Design review of a minibinder against a GIY-YIG domain-containing protein

Target sequence, from Pseudomonadota and possibly a single domain of the protein: MEFETLTNKVNEGKALIYMWETHDEDGALTGRYVGKAKGGSKRPRRHYRRNVRRLLQNRPYRKSNPEGYRKVHRHLAEAARSGHKITLSFLCNIDDSENINDVEQRLIKEHDCQGNESWQLNG

Starting minibinder, 63 residues: MELEQMPPEEQVPVLMAAYREVVGDGPQLYSDLTPEQKERFRQLQRQIARAKAAVRAERAARQ

The site on the target includes a loop running from Asp24 to Leu29, nearby strand residues such as Arg32, and a stretch from Glu110 to Gln120. It is rich in acidic side chains, with nonpolar surface at Ala28, Leu29 and Trp119. The binder meets it with two helices and the loop that joins them.

Every effect on binding described here comes from computation on modelled structures, and none from experiment. Each candidate is made from the incumbent, the best design so far, and compared with it.

1. Arg20→Met, in the binder's first helix, is predicted to be harmless. Arginine donates a hydrogen bond to the backbone of target Asp26, whereas methionine only grazes Asp26 and Gly27. That bond appears dispensable, but nothing is gained, and the starting design remains the incumbent.

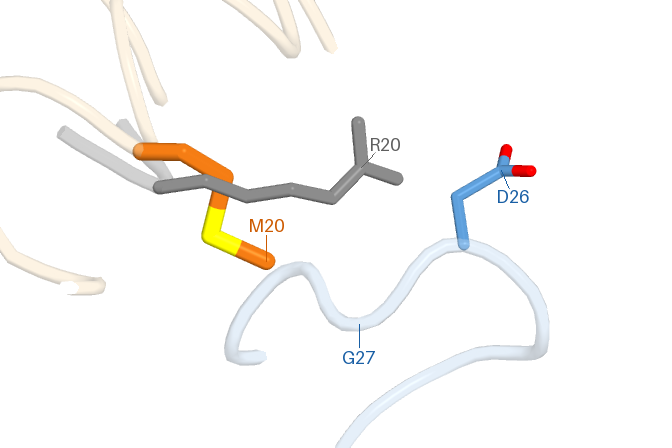
Arg20→Met beside target Asp26 and Gly27, with the old side chain gray, the new one orange and target residues blue. Each close-up shows one of several predicted models, with close polar atoms joined by dashes; the text counts only contacts that most of the models share.

2. Gln45→Tyr, in the second helix, ranks worse. Glutamine rests against target Trp119, and with tyrosine the binder cannot be placed reliably. A rigid ring may fit poorly where the slimmer, flexible amide sits.

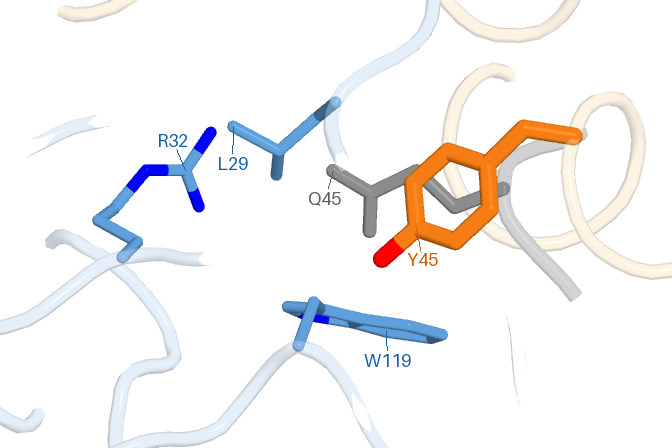
Gln45→Tyr, overlaid on the incumbent's pose, with target Leu29, Arg32 and Trp119.

3. Pairing Val12→Glu in the first helix with Gln45→Tyr also ranks worse. Valine lies at the edge of target Asp26, where a glutamate could be repelled, and the binding pose becomes uncertain. Since Tyr45 alone already causes that uncertainty, the glutamate's own effect is unknown.

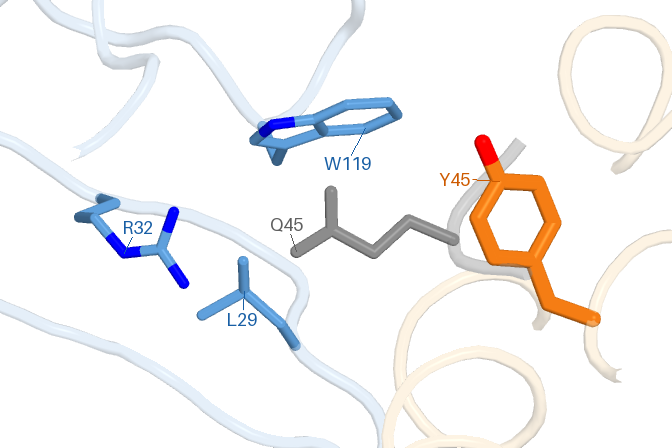
Gln45→Tyr from the paired replacement, overlaid on the incumbent's pose near target Leu29, Arg32 and Trp119.

4. With Tyr30→Asn in the binder's loop, the ranking is essentially unchanged. The ring lies against target Arg32, Glu110, His111 and Asp112. Asparagine keeps the His111 contact and hydrogen-bonds to the Glu110 backbone, which may offset the lost packing. The replacement is not kept.

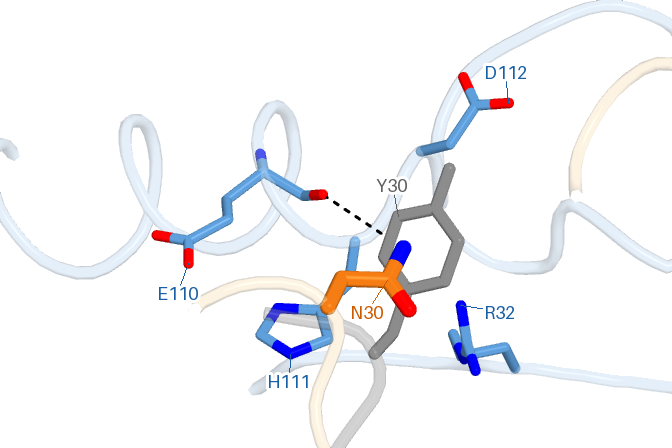
Tyr30→Asn among target Arg32, Glu110, His111 and Asp112.

5. Lys52→Asn, in the second helix, is predicted to be harmful. Lysine forms salt bridges with target Asp24 and Asp26, and the candidate has no dependable pose. Asparagine, short and neutral, probably lacks both the reach and the charge to engage this acidic loop.

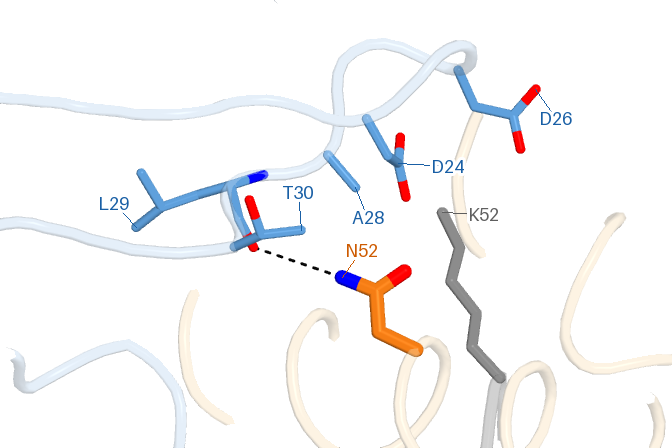
Lys52→Asn with target Asp24, Asp26, Ala28, Leu29 and Thr30.

6. The loop replacement Gln28→Tyr ranks far better. Glutamine has no lasting contact with the target, while tyrosine hydrogen-bonds to target His23. In the second helix, binder Arg42 also gains packing against target Trp119, and binder Gln45 bonds to the backbone of target Leu29. The longer, stiffer side chain plausibly spans a gap and helps seat the rest of the binder. This candidate becomes the incumbent.

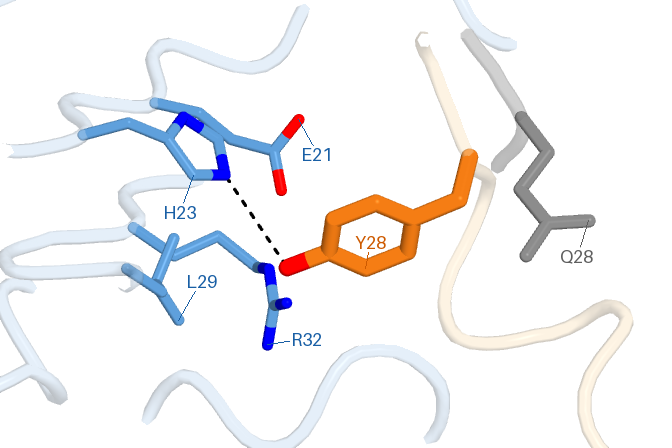
Gln28→Tyr with target Glu21, His23, Leu29 and Arg32.

7. Together, Tyr19→Trp and Arg20→Glu in the first helix rank far worse. The original residues hydrogen-bond to the target backbone, at Leu29 and Asp26 respectively, and the tyrosine also lies on target Ala28. No trustworthy pose survives the change. Tryptophan adds bulk and lacks the hydroxyl, while glutamate brings negative charge to an acidic loop, so either could be responsible.

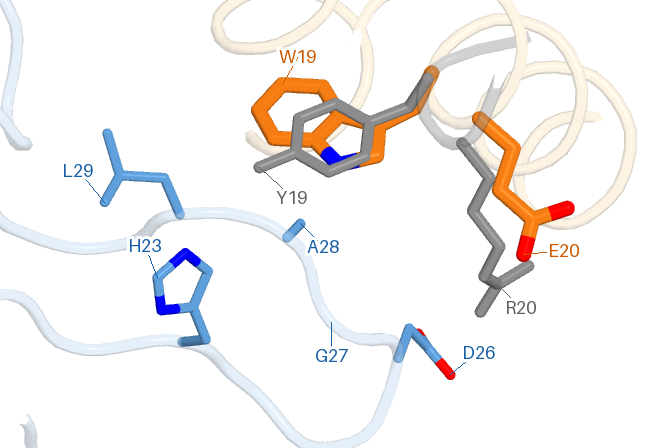
Tyr19→Trp and Arg20→Glu near target His23 and Asp26 through Leu29.

8. Met16→Ile in the first helix, combined with Ser31→Phe in the loop, is predicted to be very harmful. Methionine covers target Asp26 and Ala28, but isoleucine reaches only Asp26. Phenylalanine sits against target His111, as serine does. Binder Ile48 picks up target Ala28, and binder Arg42 leaves target Trp119. These modest shifts do not explain so large a drop or single out either replacement.

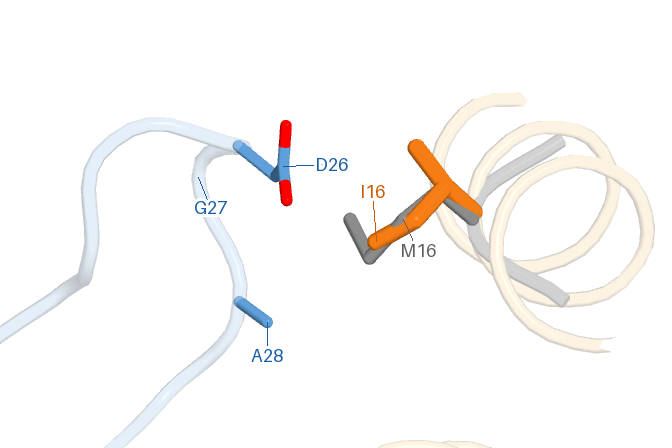
Met16→Ile beside target Asp26, Gly27 and Ala28.

9. Ser31→Gln, with Phe41→Tyr in the second helix, ranks better. Position 31 trades packing against target His111 for a hydrogen bond to the backbone of target Leu91. Position 41 shifts from target Leu29 to target Arg32, making both packing contact and a hydrogen bond. Binder Pro27 and Leu29 gain contact with target Leu6 and Asn8 respectively, and binder Arg46 forms a salt bridge with target Asp112. In exchange, binder Tyr19 loses its backbone bond and binder Tyr30 leaves target Arg32 and Asp112. The longer amide and the added hydroxyl both seem to find polar partners, though their shares cannot be separated. Both pass into the new incumbent.

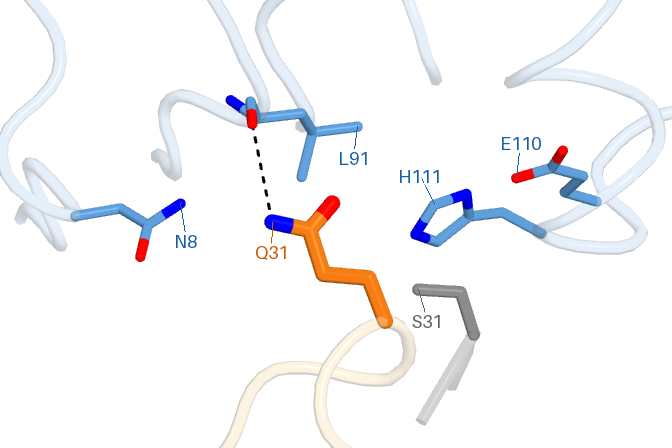
Ser31→Gln with target Asn8, Leu91, Glu110 and His111.

10. The reversion Gln31→Ser, made alongside Glu39→Ala in the second helix, ranks worse. Serine returns to target His111, and the bond to target Leu91 disappears. Some earlier contacts come back, but those with target Leu6 and Asn8 go, as does the salt bridge from binder Arg46 to target Asp112. Neither residue at position 39 engages the target consistently, so losing Gln31 is the likelier cause, although it is not isolated.

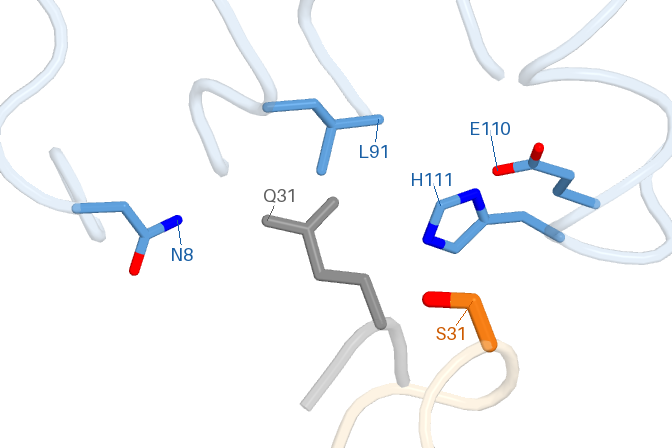
Gln31→Ser with target Asn8, Leu91, Glu110 and His111.

11. Lys52→Tyr is predicted to be strongly harmful. Tyrosine cannot form lysine's salt bridges with target Asp24 and Asp26, and the binder's placement becomes unreliable. A small and a large neutral residue both fall short here, which points to a need for positive charge.

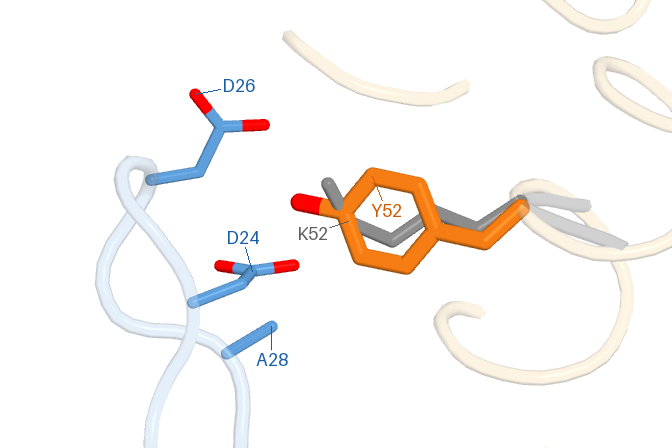
Lys52→Tyr, overlaid on the incumbent's pose, with target Asp24, Asp26 and Ala28.

12. On its own, Val12→His ranks far worse. Valine only brushes target Asp26, yet histidine leaves the pose unresolved. So faint a contact does not account for the result; the larger, polar ring may disturb the binder's own packing.

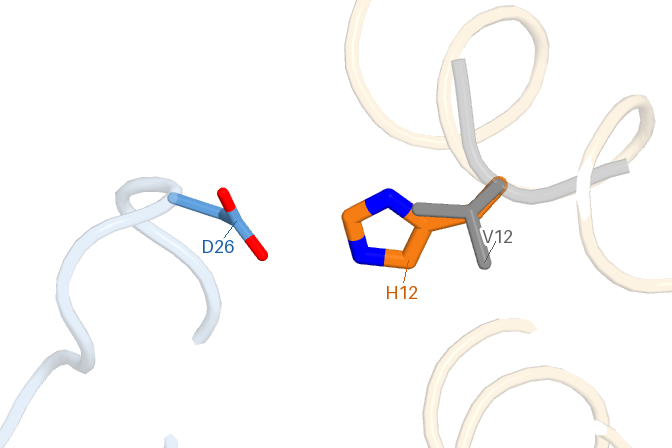
Val12→His beside target Asp26.

13. Tyr30→Asn, now made in a loop carrying Tyr28 and Gln31, ranks worse. Tyrosine leans on target His111, while asparagine merely skims target Asn8. The loop's contacts rearrange: binder Tyr28 leaves target His23 for Arg32 and His111, binder Leu29 moves from target Asn8 to Met19, and binder Gln31 loses its bond to target Leu91. The same replacement is harmless in candidate 4, which suggests that the ring matters once it has these neighbouring bonds to hold in place.

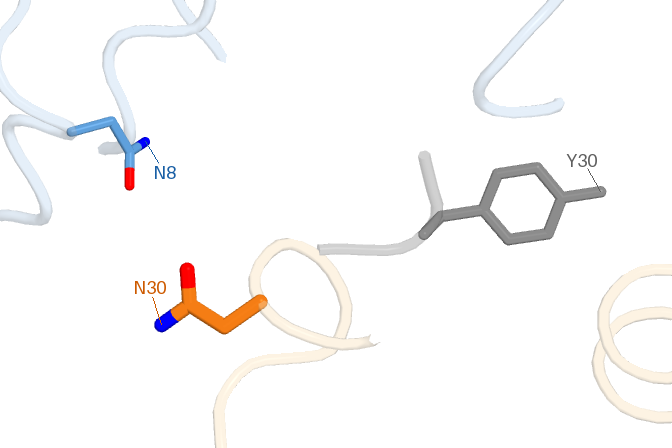
Tyr30→Asn near target Asn8, with the incumbent overlaid on the candidate's pose.

14. For Gln45→Ile, the predicted harm is large. Glutamine lies against target Trp119, and isoleucine yields no convincing pose. Branched near the backbone and wholly nonpolar, it may, like tyrosine, be a poor substitute for a slender amide.

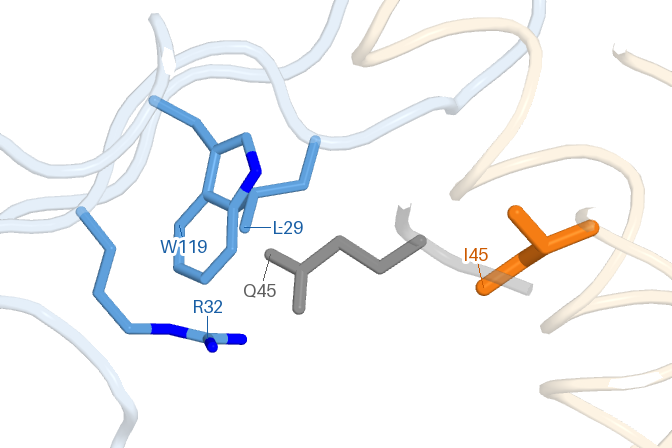
Gln45→Ile, overlaid on the incumbent's pose, with target Leu29, Arg32 and Trp119.

15. A candidate carrying Tyr19→Ser and, in the binder's loop, Leu29→His ranks far worse. Serine gives up tyrosine's light contact with target His23 and Gly27 through Leu29. Histidine hardly reaches target Asn8, where leucine packs. Binder Tyr28, Gln31 and Tyr41 all lose their hydrogen bonds to the target, and gains at target Gly27 and Glu117 do not compensate. One or both of the original residues may help position those bonds.

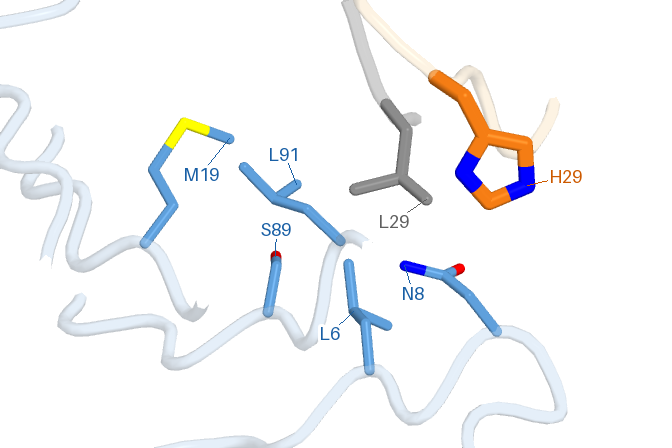
Binder Leu29→His with target Leu6, Asn8, Met19, Ser89 and Leu91.

16. Gln31→Tyr plus Ala49→Ser, in the second helix, is predicted to be very harmful. Tyrosine loses the backbone bond to target Leu91 and only grazes target His111, while binder Pro27 comes off target Leu6. Alanine's packing against target Trp119 gives way to faint serine contacts with target Glu117, Ser118 and Trp119. The missing amide, a hydroxyl beside the indole ring, or both could be the cause.

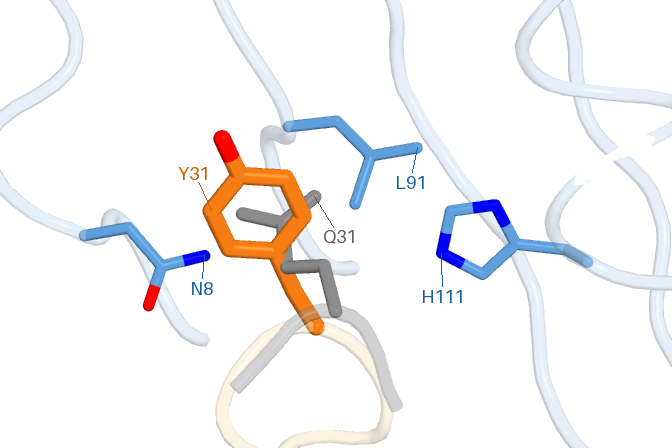
Gln31→Tyr with target Asn8, Leu91 and His111.

17. Combining Tyr19→Phe with Gln45→Met ranks far worse. Without its hydroxyl, position 19 retains only a glancing contact with target Gly27. Methionine keeps the packing against target Trp119 and adds target Leu29, so the contacts offer little explanation. Each replacement removes a polar group, and either loss might outweigh the added packing.

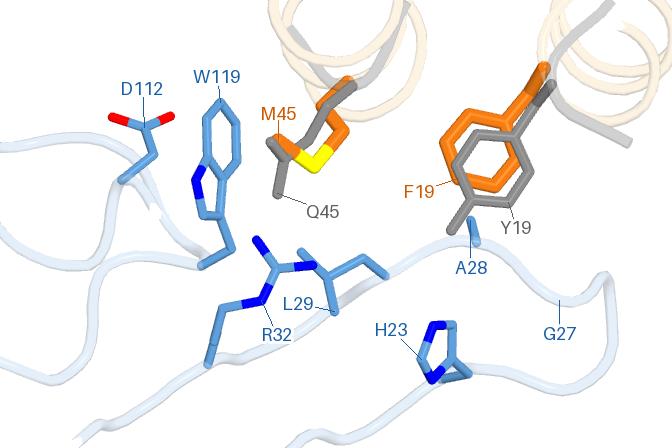
Tyr19→Phe and Gln45→Met with target residues including His23, Gly27, Leu29 and Trp119.

The best design overall is candidate 9, which carries Gln28→Tyr, Ser31→Gln and Phe41→Tyr. It ranks far better than the starting design, and its interface is predicted with confidence.

Final sequence: MELEQMPPEEQVPVLMAAYREVVGDGPYLYQDLTPEQKERYRQLQRQIARAKAAVRAERAARQ

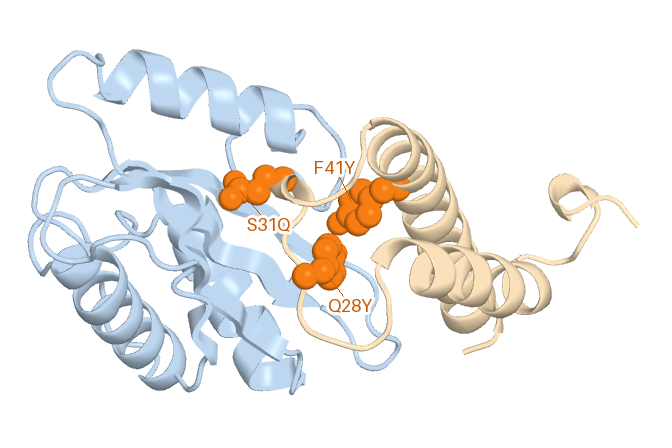
The whole final complex, with the target pale blue, the binder pale orange and the side chains that differ from the start as orange spheres.

Against this target, the predictions favor side chains long enough to reach hydrogen-bond partners on its strands. The clearest case is binder Tyr28, bonded to target His23. Binder Gln31 and Tyr41, favored as a pair, reach the target's Leu91 backbone and Arg32. Around them, binder Pro27, Leu29 and Tyr30 supply packing against target Leu6, Asn8 and His111.

On the helices, the predictions favor a long, positive side chain at 52, facing target Asp24 and Asp26, and glutamine at 45, against target Trp119. The best model also sets binder Ala49 and Arg46 against that tryptophan, pairs Arg46 with target Asp112, and lays binder Met16 across target Asp26 and Ala28, though none of these is tested alone.

The replacements to avoid, by prediction, are neutral residues at 52, tyrosine or isoleucine at 45, histidine at 12, and asparagine at 30 once the loop's hydrogen bonds are in place. Aromatic residues at 31 and replacements of Tyr19 are disfavored too, but only on the evidence of paired changes.